A phenylalanine on one of the target's helices was the landmark of this site, with methionines and leucines on one side and a polar loop on the other. The target was the Defective in cullin neddylation protein from Oomycota, possibly just one domain of it, and the binder was a helical minibinder of 64 residues.

Target sequence: MRAVDEFYANGGESLKPVCVCNPMPTMGLDPDEDEDVINEEGLLKFCEDIGVDPQDVVVLVIAWKMQAAYMCAFTRKEWQKGMREMDCDSVAKLKAKLPQLRKAIASESEFRKFYCFCFGFSKEPGQKSLSIDFAVAMWDLLLRPRFEKLTASWLSFLAEKKPVKGVTRDTWDLLFDFFVKVRESYANYDESEAWPVLIDDYMVWIDSKK

Starting binder: SVTLEAMFLVLFLMRRFKKEMRNADDDDKDDVRDEYIEELRELFKEHGLSEEMFEYHLEQILRR

The two are predicted to dock like this:
């Protein structure tokens, strides 16, 4: 319990636990606006403490397991809940679980859940779309290891045609299902099925290369 | 290309800007905005982010 009260707000400085006899006052009109959240210095300190590069996909796996809502707004409440649910009472215990965390996305079904989580996590709060530059970066990080040639082709299509400025959740989630569907052959694509328009456009582009 | 670290940093900066604008006096808001624009531009240059992406994020932040 007490170790889970540590948090990386304000450069990773720990906050003293509050005695239940002396509750802290509410600080604002909107609890989300007044909550401590991780900042730049806190992210770097956290990654250093667990021995990972800030660009490592395991950072996203941790966020997924902690049920963090947004990349820019990882809260003290989310930290405390996530550490407790992972049975971690210290950052050292979290570091020791890194092999388990990397393994948590090994199966295709678990990877899909994690992949779908990454859309909402990477998106700005209040926006419906993920910017195309962020989506491209995340697809390259998340999908290239499992679908090397398909990811390269998909990203080439986006770079050449520049068809959208942002990506919807529907397109994001269904791209994984599309890659699974066509990983053995593009012949498994059926244009009569209800795919997002961007995926249909990709298949037109693929066919134009014959 | 955009890295995961760069995505974190852009989103942290956008959140800090919104908080600073909410807390700033009306007389100070133009200065807060100008400082944010310069910080965002420098961040994009350091991480090789495109001018199109800079314009997109700037538009999103300055609307609200």
């Amino acid at each position: 319990m007490r170790a889970v009260d540590e948090f990386y707000a304000n450069g990773g400085e720990s906050l003293k636990p509050v005695c239940v006899c002396n509750p802290m006052p509410t600080m604002g009109l909107d609890p989300d606006e007044d909550e401590d959240v991780i900042n730049e210095e806190g992210l770097l300190k956290f990654c250093e403490d667990i021995g990972v590069d800030p660009q490592d996909v395991v950072v996203l796996v941790i966020a997924w397991k902690m049920q963090a809502a947004y990349m820019c707004a990882f809260t003290r409440k989310e930290w405390q809940k996530g550490m407790r649910e992972m049975d971690c009472d210290s950052v050292a215990k979290l570091k020791a679980k890194l092999p388990q965390l990397r393994k948590a996305i090994a199966s295709e079904s678990e990877f899909r859940k994690f992949y779908c989580f990454c859309f909402g996590f990477s998106k700005e709060p209040g926006q419906k779309s993920l910017s195309i530059d962020f989506a491209v970066a995340m697809w390259d990080l998340l999908l290239r290891p499992r679908f090397e040639k398909l990811t390269a082709s998909w990203l080439s299509f986006l770079a050449e045609k520049k068809p959208v400025k942002g990506v919807t959740r529907d397109t994001w989630d269904l791209l994984f299902d599309f890659f699974v569907k066509v990983r053995e052959s593009y012949a498994n694509y059926d244009e009569s099925e209800a795919w997002p328009v961007l995926i249909d456009d990709y298949m037109v582009w693929i066919d134009s290369k014959k | 290309s955009v890295t995961l670290e760069a995505m974190f940093l852009v989103l942290f900066l956008m959140r800090r800007f919104k908080k600073e604008m909410r807390n700033a006096d009306d007389d100070d808001k133009d200065d807060v905005r100008d400082e944010y624009i310069e910080e965002l531009r420098e961040l994009f240059k350091e991480h090789g982010l495109s001018e199109e992406m800079f314009e997109y994020h700037l538009e999103q932040i300055l609307r609200r």

Every structure and every effect on binding described here was computed rather than measured.

That phenylalanine, target F134, initially met M7, V10 and L11 of binder helix 1 and H57 of binder helix 3. Each step made one or more replacements in the running best.

## Step 1: L11A, F12E, Y56W, H57Y

Together, L11A, F12E, Y56W and H57Y left predicted binding about the same, so the starting design stayed. The binder shifted, A11 lost target E124 and F134, and E12 kept only target C72. On helix 3, W56 added target S129, while Y57 only grazed target F134. Gains and losses may have cancelled.

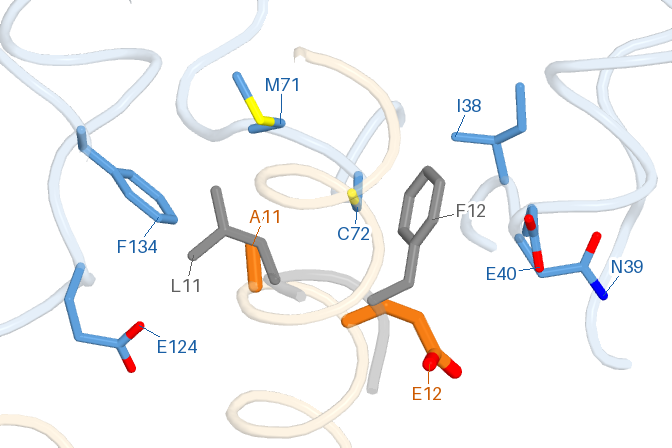
F12E and L11A near target E40, M71, C72 and F134, with old side chains gray, new ones orange and target residues blue. Here and below, any dashes link polar atoms that lie close in one sampled model; a bond that most other predictions lack is treated as absent in the text.

## Step 2: L4I, F8L, L11M, R16V

With L4I, F8L, L11M and R16V in helix 1, the design was predicted to bind worse. M11 kept the leucine's partners, but in a shifted pose I4 lost target Q55 and L141, and L8 lost target L43, V59 and F121. Valine also removed the salt bridge to target E40. Any of these losses could have contributed.

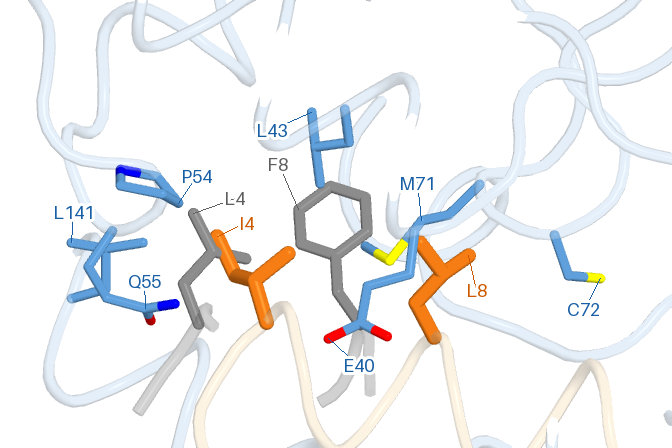
L4I and F8L among target L43, Q55, M71 and L141.

## Step 3: Q60I

The helix 3 replacement Q60I was predicted to bind better and became the running best. A hydrogen bond to target Q127 gave way to nonpolar contact with the same residue. Exposed hydrogen bonds compete with water, so covering the carbons of that target side chain may have been worth more.

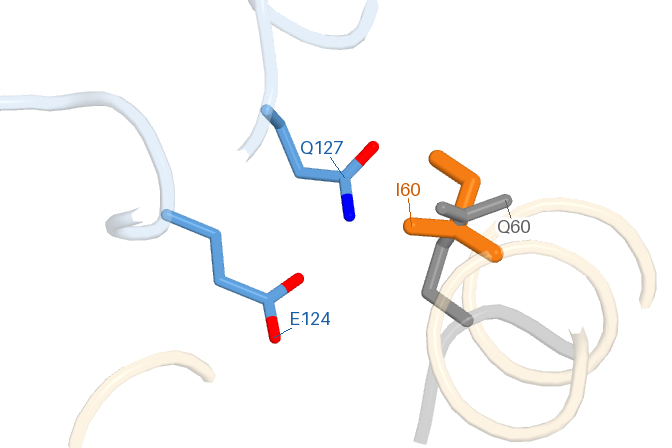
Q60I beside target E124 and Q127.

## Step 4: L4A, M7R, L11A, I61V

Far worse binding was predicted for L4A, M7R, L11A and I61V. The binder could not be placed reliably, leaving its new contacts unknown. Binder M7 had rested against target M71, F134 and M138, so introducing a charge there while trimming both flanking leucines plausibly spoiled helix 1's hydrophobic face. Binder I61 had only brushed target E124.

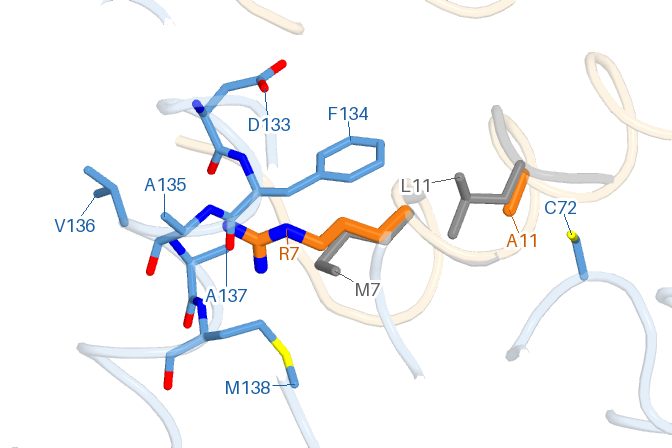
M7R and L11A laid onto the earlier design's pose, near target C72, F134 and M138.

## Step 5: E5Q

E5Q, early in helix 1, was kept because it was predicted to bind better. The glutamate had made a backbone hydrogen bond with target Q55, whereas glutamine lightly touched target E40, L44 and Q55. Removing a negative charge near target E40 seems a likelier explanation than those faint contacts.

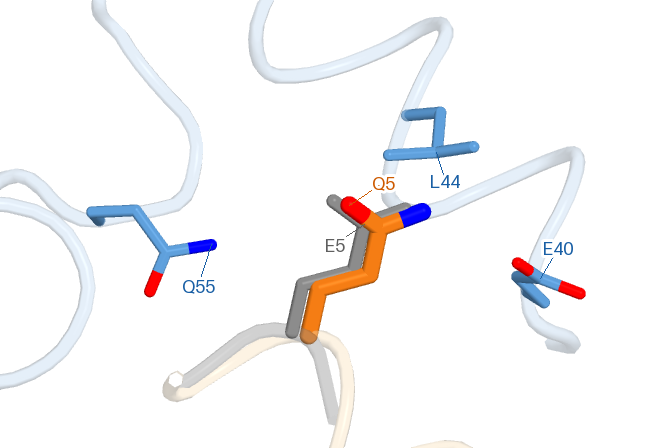
E5Q with target E40, L44 and Q55.

## Step 6: Y56W

On its own, Y56W was predicted to bind far worse. The helix 3 tyrosine had touched target S131 and K165, and tryptophan retained only S131. Binder L4 also lost its backbone hydrogen bond to target Q55, suggesting that the larger ring disturbed the fit in this background.

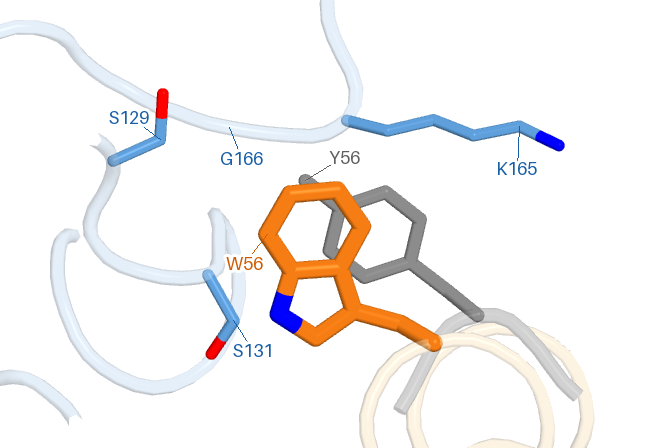
Y56W near target S129, S131, K165 and G166.

## Step 7: L11W

L11W, in the middle of helix 1, gave a design predicted to bind far worse. Tryptophan kept target M71, C72, E124 and F134 and added K123, but binder L4 and F8 lost some contacts. The extra bulk may have nudged the helix out of its seat.

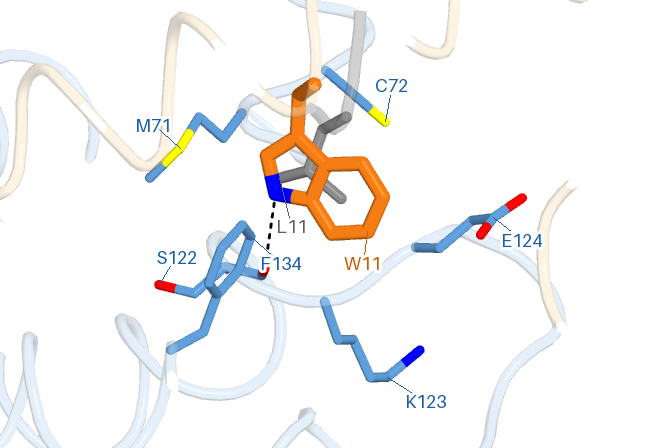
L11W among target M71, C72, K123, E124 and F134.

## Step 8: H47Y, M53N, Y56W, H57F

The combination of H47Y, M53N, Y56W and H57F was predicted to bind better, and all four were carried forward. Binder F57 stayed against target F134 but gave up histidine's hydrogen bonds to target S131 and D133. Binder N53 now bonded to S131, and W56 lay along target S129, L130, S131, K165 and G166. Position 47, on binder helix 2, had no lasting contact before or after.

Since Y56W alone had been harmful, its new neighbours probably helped the ring settle, though no single replacement can take the credit.

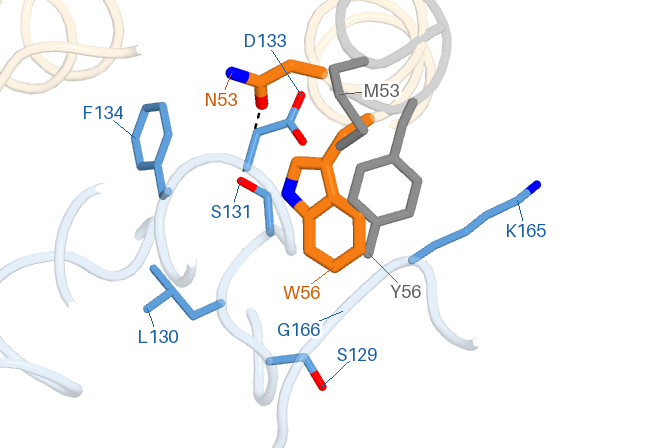
Y56W and M53N against target S129, S131, D133, F134 and K165.

## Step 9: Q5F, L11F, F57H, I60S

A variant carrying Q5F, L11F, F57H and I60S was predicted to bind far worse. Yet F5 reached target L43, L44 and P54, F11 added target S122 and K123, and H57 regained its hydrogen bonds. S60 traded target Q127 for a bond to target E124. The contacts do not readily explain the drop, although a ring at binder position 11 echoed step 7.

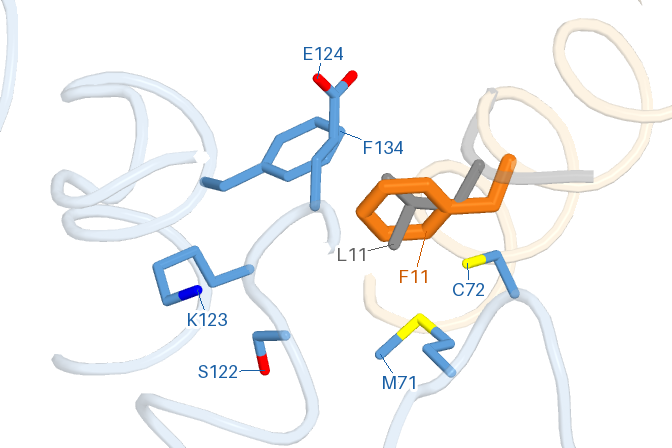
L11F surrounded by target M71, C72, S122, K123 and F134.

## Step 10: L4Y, L9F, L11A, R16K

Predicted binding was far worse after L4Y, L9F, L11A and R16K. Y4 reached target P54, M138 and L141 but lost target L60 and the backbone bond to Q55, while A11 again fell short of target E124 and F134. F9 still met target E40 and position 16 remained out of steady contact, making binder positions 4 and 11 the likelier causes.

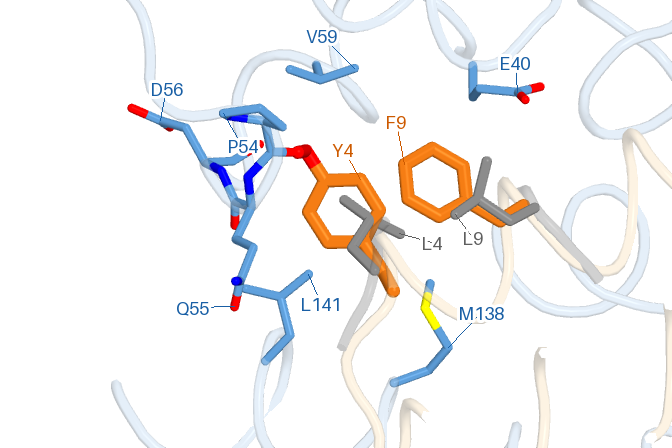
L4Y and L9F near target E40, P54, Q55, M138 and L141.

## Step 11: S50R

S50R, in the loop before helix 3, made no real difference to predicted binding and was not kept. A hydrogen bond to target D133 became a salt bridge, but arginine also approached target K162, whose positive charge may have offset the gain.

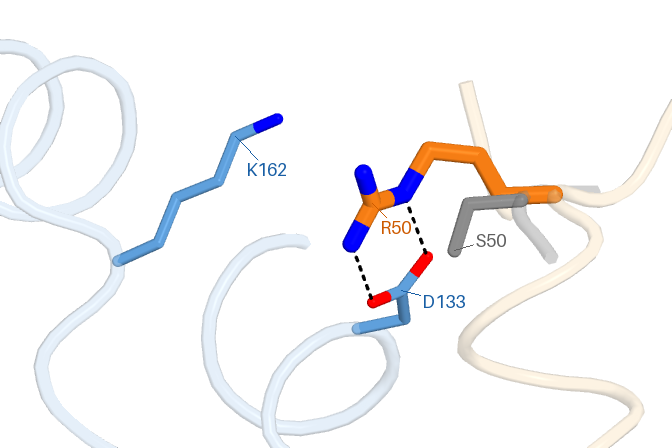
S50R with target D133 and K162.

## Step 12: M7S

The single replacement M7S was predicted to bind far worse, and no dependable binding pose emerged. Serine is too short and polar to fill methionine's place against target M71, F134 and M138. This pointed to binder M7 as an anchor, consistent with step 4.

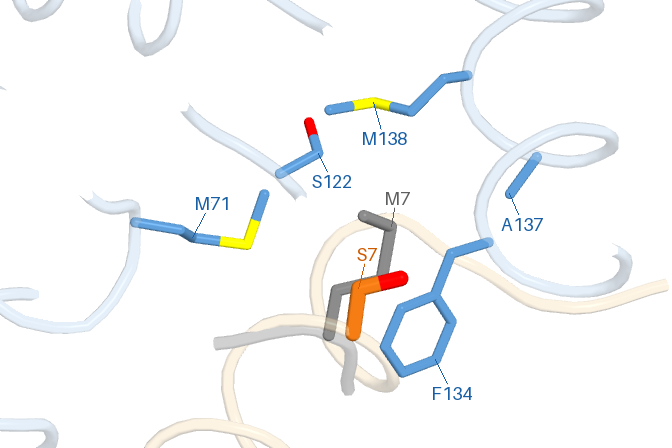
M7S among target M71, F134 and M138.

## Step 13: N53H

With N53H, the binder was predicted to bind far worse. Histidine hydrogen-bonded to target D133 instead of S131 and lost contact with target F134. Asparagine's compact amide probably suited this spot better than a ring.

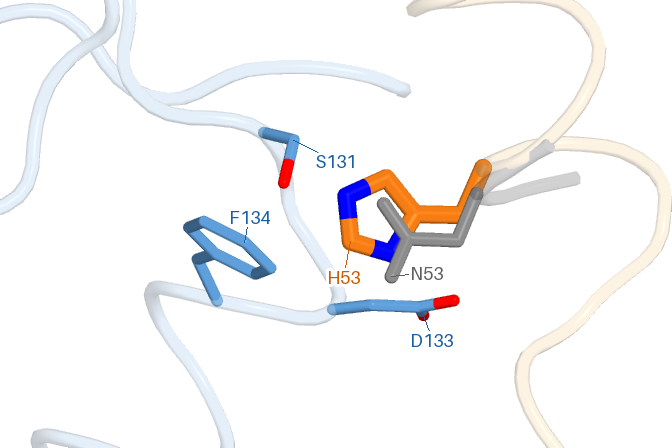
N53H beside target S131, D133 and F134.

## Step 14: L9K, K19E, N53S, F57L

L9K, K19E, N53S and F57L were jointly predicted to bind far worse. K9 gained a salt bridge to target E40, but E19 lost lysine's bond to the backbone of target E33. S53 switched its hydrogen bond from target S131 to D133, and neither it nor L57 held target F134. A loosened helix 3 may have outweighed the new charge pair.

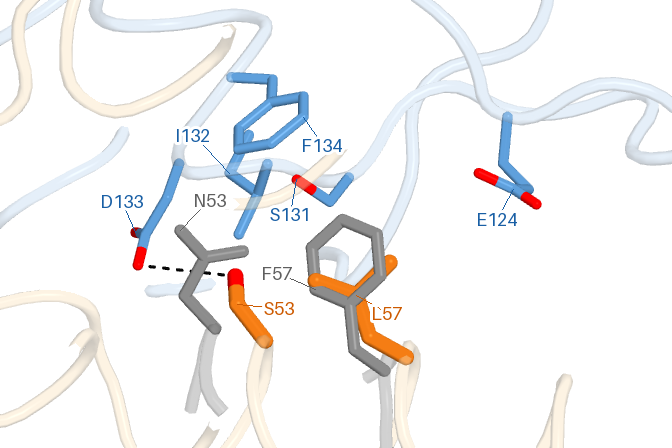
N53S and F57L near target S131, D133 and F134.

## Step 15: F12E

Better binding was predicted for F12E, which joined the running best. The helix 1 phenylalanine had covered target I38, N39, E40 and C72, whereas glutamate only skimmed C72. Those losses do not explain the improvement, which may have been indirect: binder L4 gained target L141, F8 gained target E40, and Q5 formed a hydrogen bond to that same glutamate.

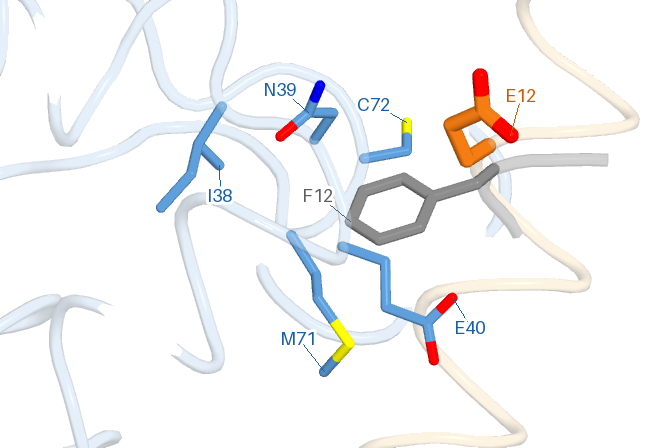
F12E next to target I38, N39, E40 and C72.

## Step 16: R15H

R15H was predicted to bind about as well as the running best, so arginine stayed. Histidine kept the contact with target C72 but lost the hydrogen bond to its backbone, suggesting that this bond from helix 1 contributed little.

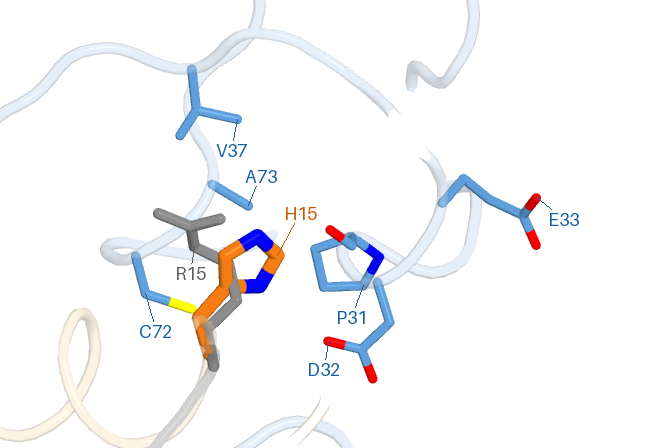
R15H near target E33, V37, C72 and A73.

## Step 17: F57I

The F57I variant was predicted to bind far worse. Isoleucine made no steady contact where phenylalanine had met target F134, and binder W56 lost target L130. Leucine had also fallen short in step 14, so an aromatic ring's reach and shape seemed to matter beyond hydrophobicity.

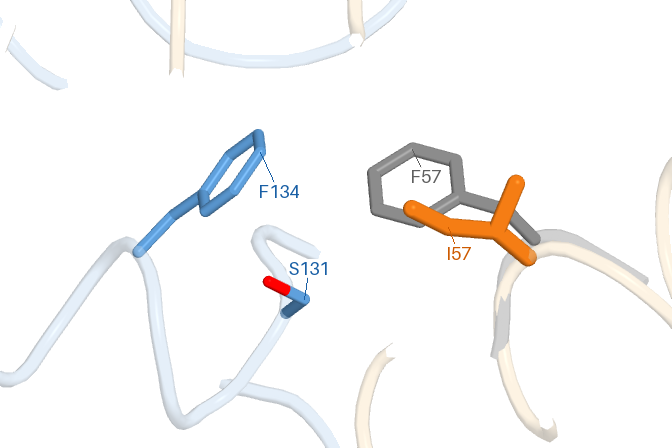
F57I with target S131 and F134.

## Step 18: W56D

W56D led to worse predicted binding and was dropped. Tryptophan had spanned two target loops, at S129 to S131 and at K165 and G166, while aspartate only brushed K165. A possible charge attraction apparently could not replace that broad surface.

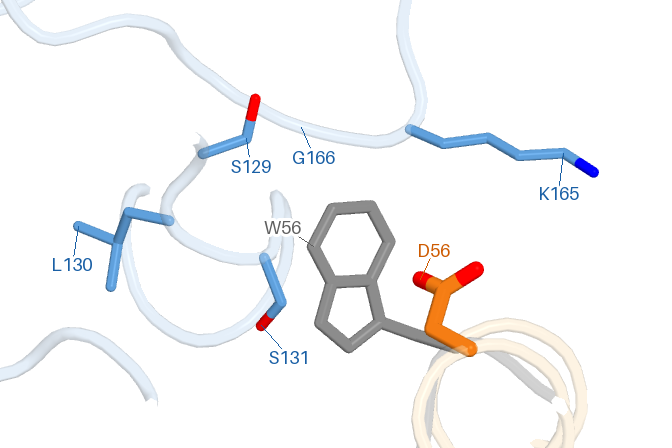
W56D beside target S129, L130, S131, K165 and G166.

## The resulting design and what the target favored

The overall best came from step 15. It carried E5Q, F12E, H47Y, M53N, Y56W, H57F and Q60I, had a confidently modelled interface, and was predicted to bind far better than the start.

Final binder: SVTLQAMFLVLELMRRFKKEMRNADDDDKDDVRDEYIEELRELFKEYGLSEENFEWFLEIILRR

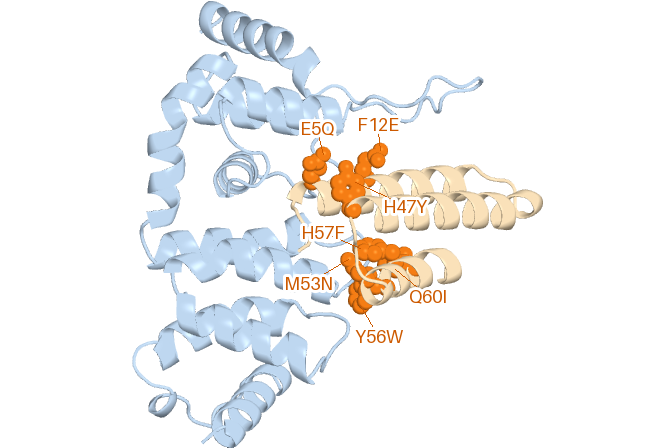
The whole final complex, with the target pale blue, the binder pale orange and side chains that differ from the start as orange spheres.

On binder helix 1, the predictions favored a hydrophobic stripe of L4, M7, F8 and L11 over the target surface around L60, M71, F134 and M138. The clearest evidence was for keeping methionine at position 7 and avoiding a large ring at 11. Near target E40, they preferred neutral glutamine to glutamate at binder position 5, yet glutamate to phenylalanine at 12.

On binder helix 3, they favored asparagine at 53 bonding to target S131, phenylalanine at 57 against target F134, and isoleucine at 60 against target Q127. Tryptophan at 56 was favored only alongside the other step 8 replacements. Here the predictions argued against histidine at 53, aspartate at 56, aliphatic side chains at 57, and enlarging a residue without regard to its neighbours.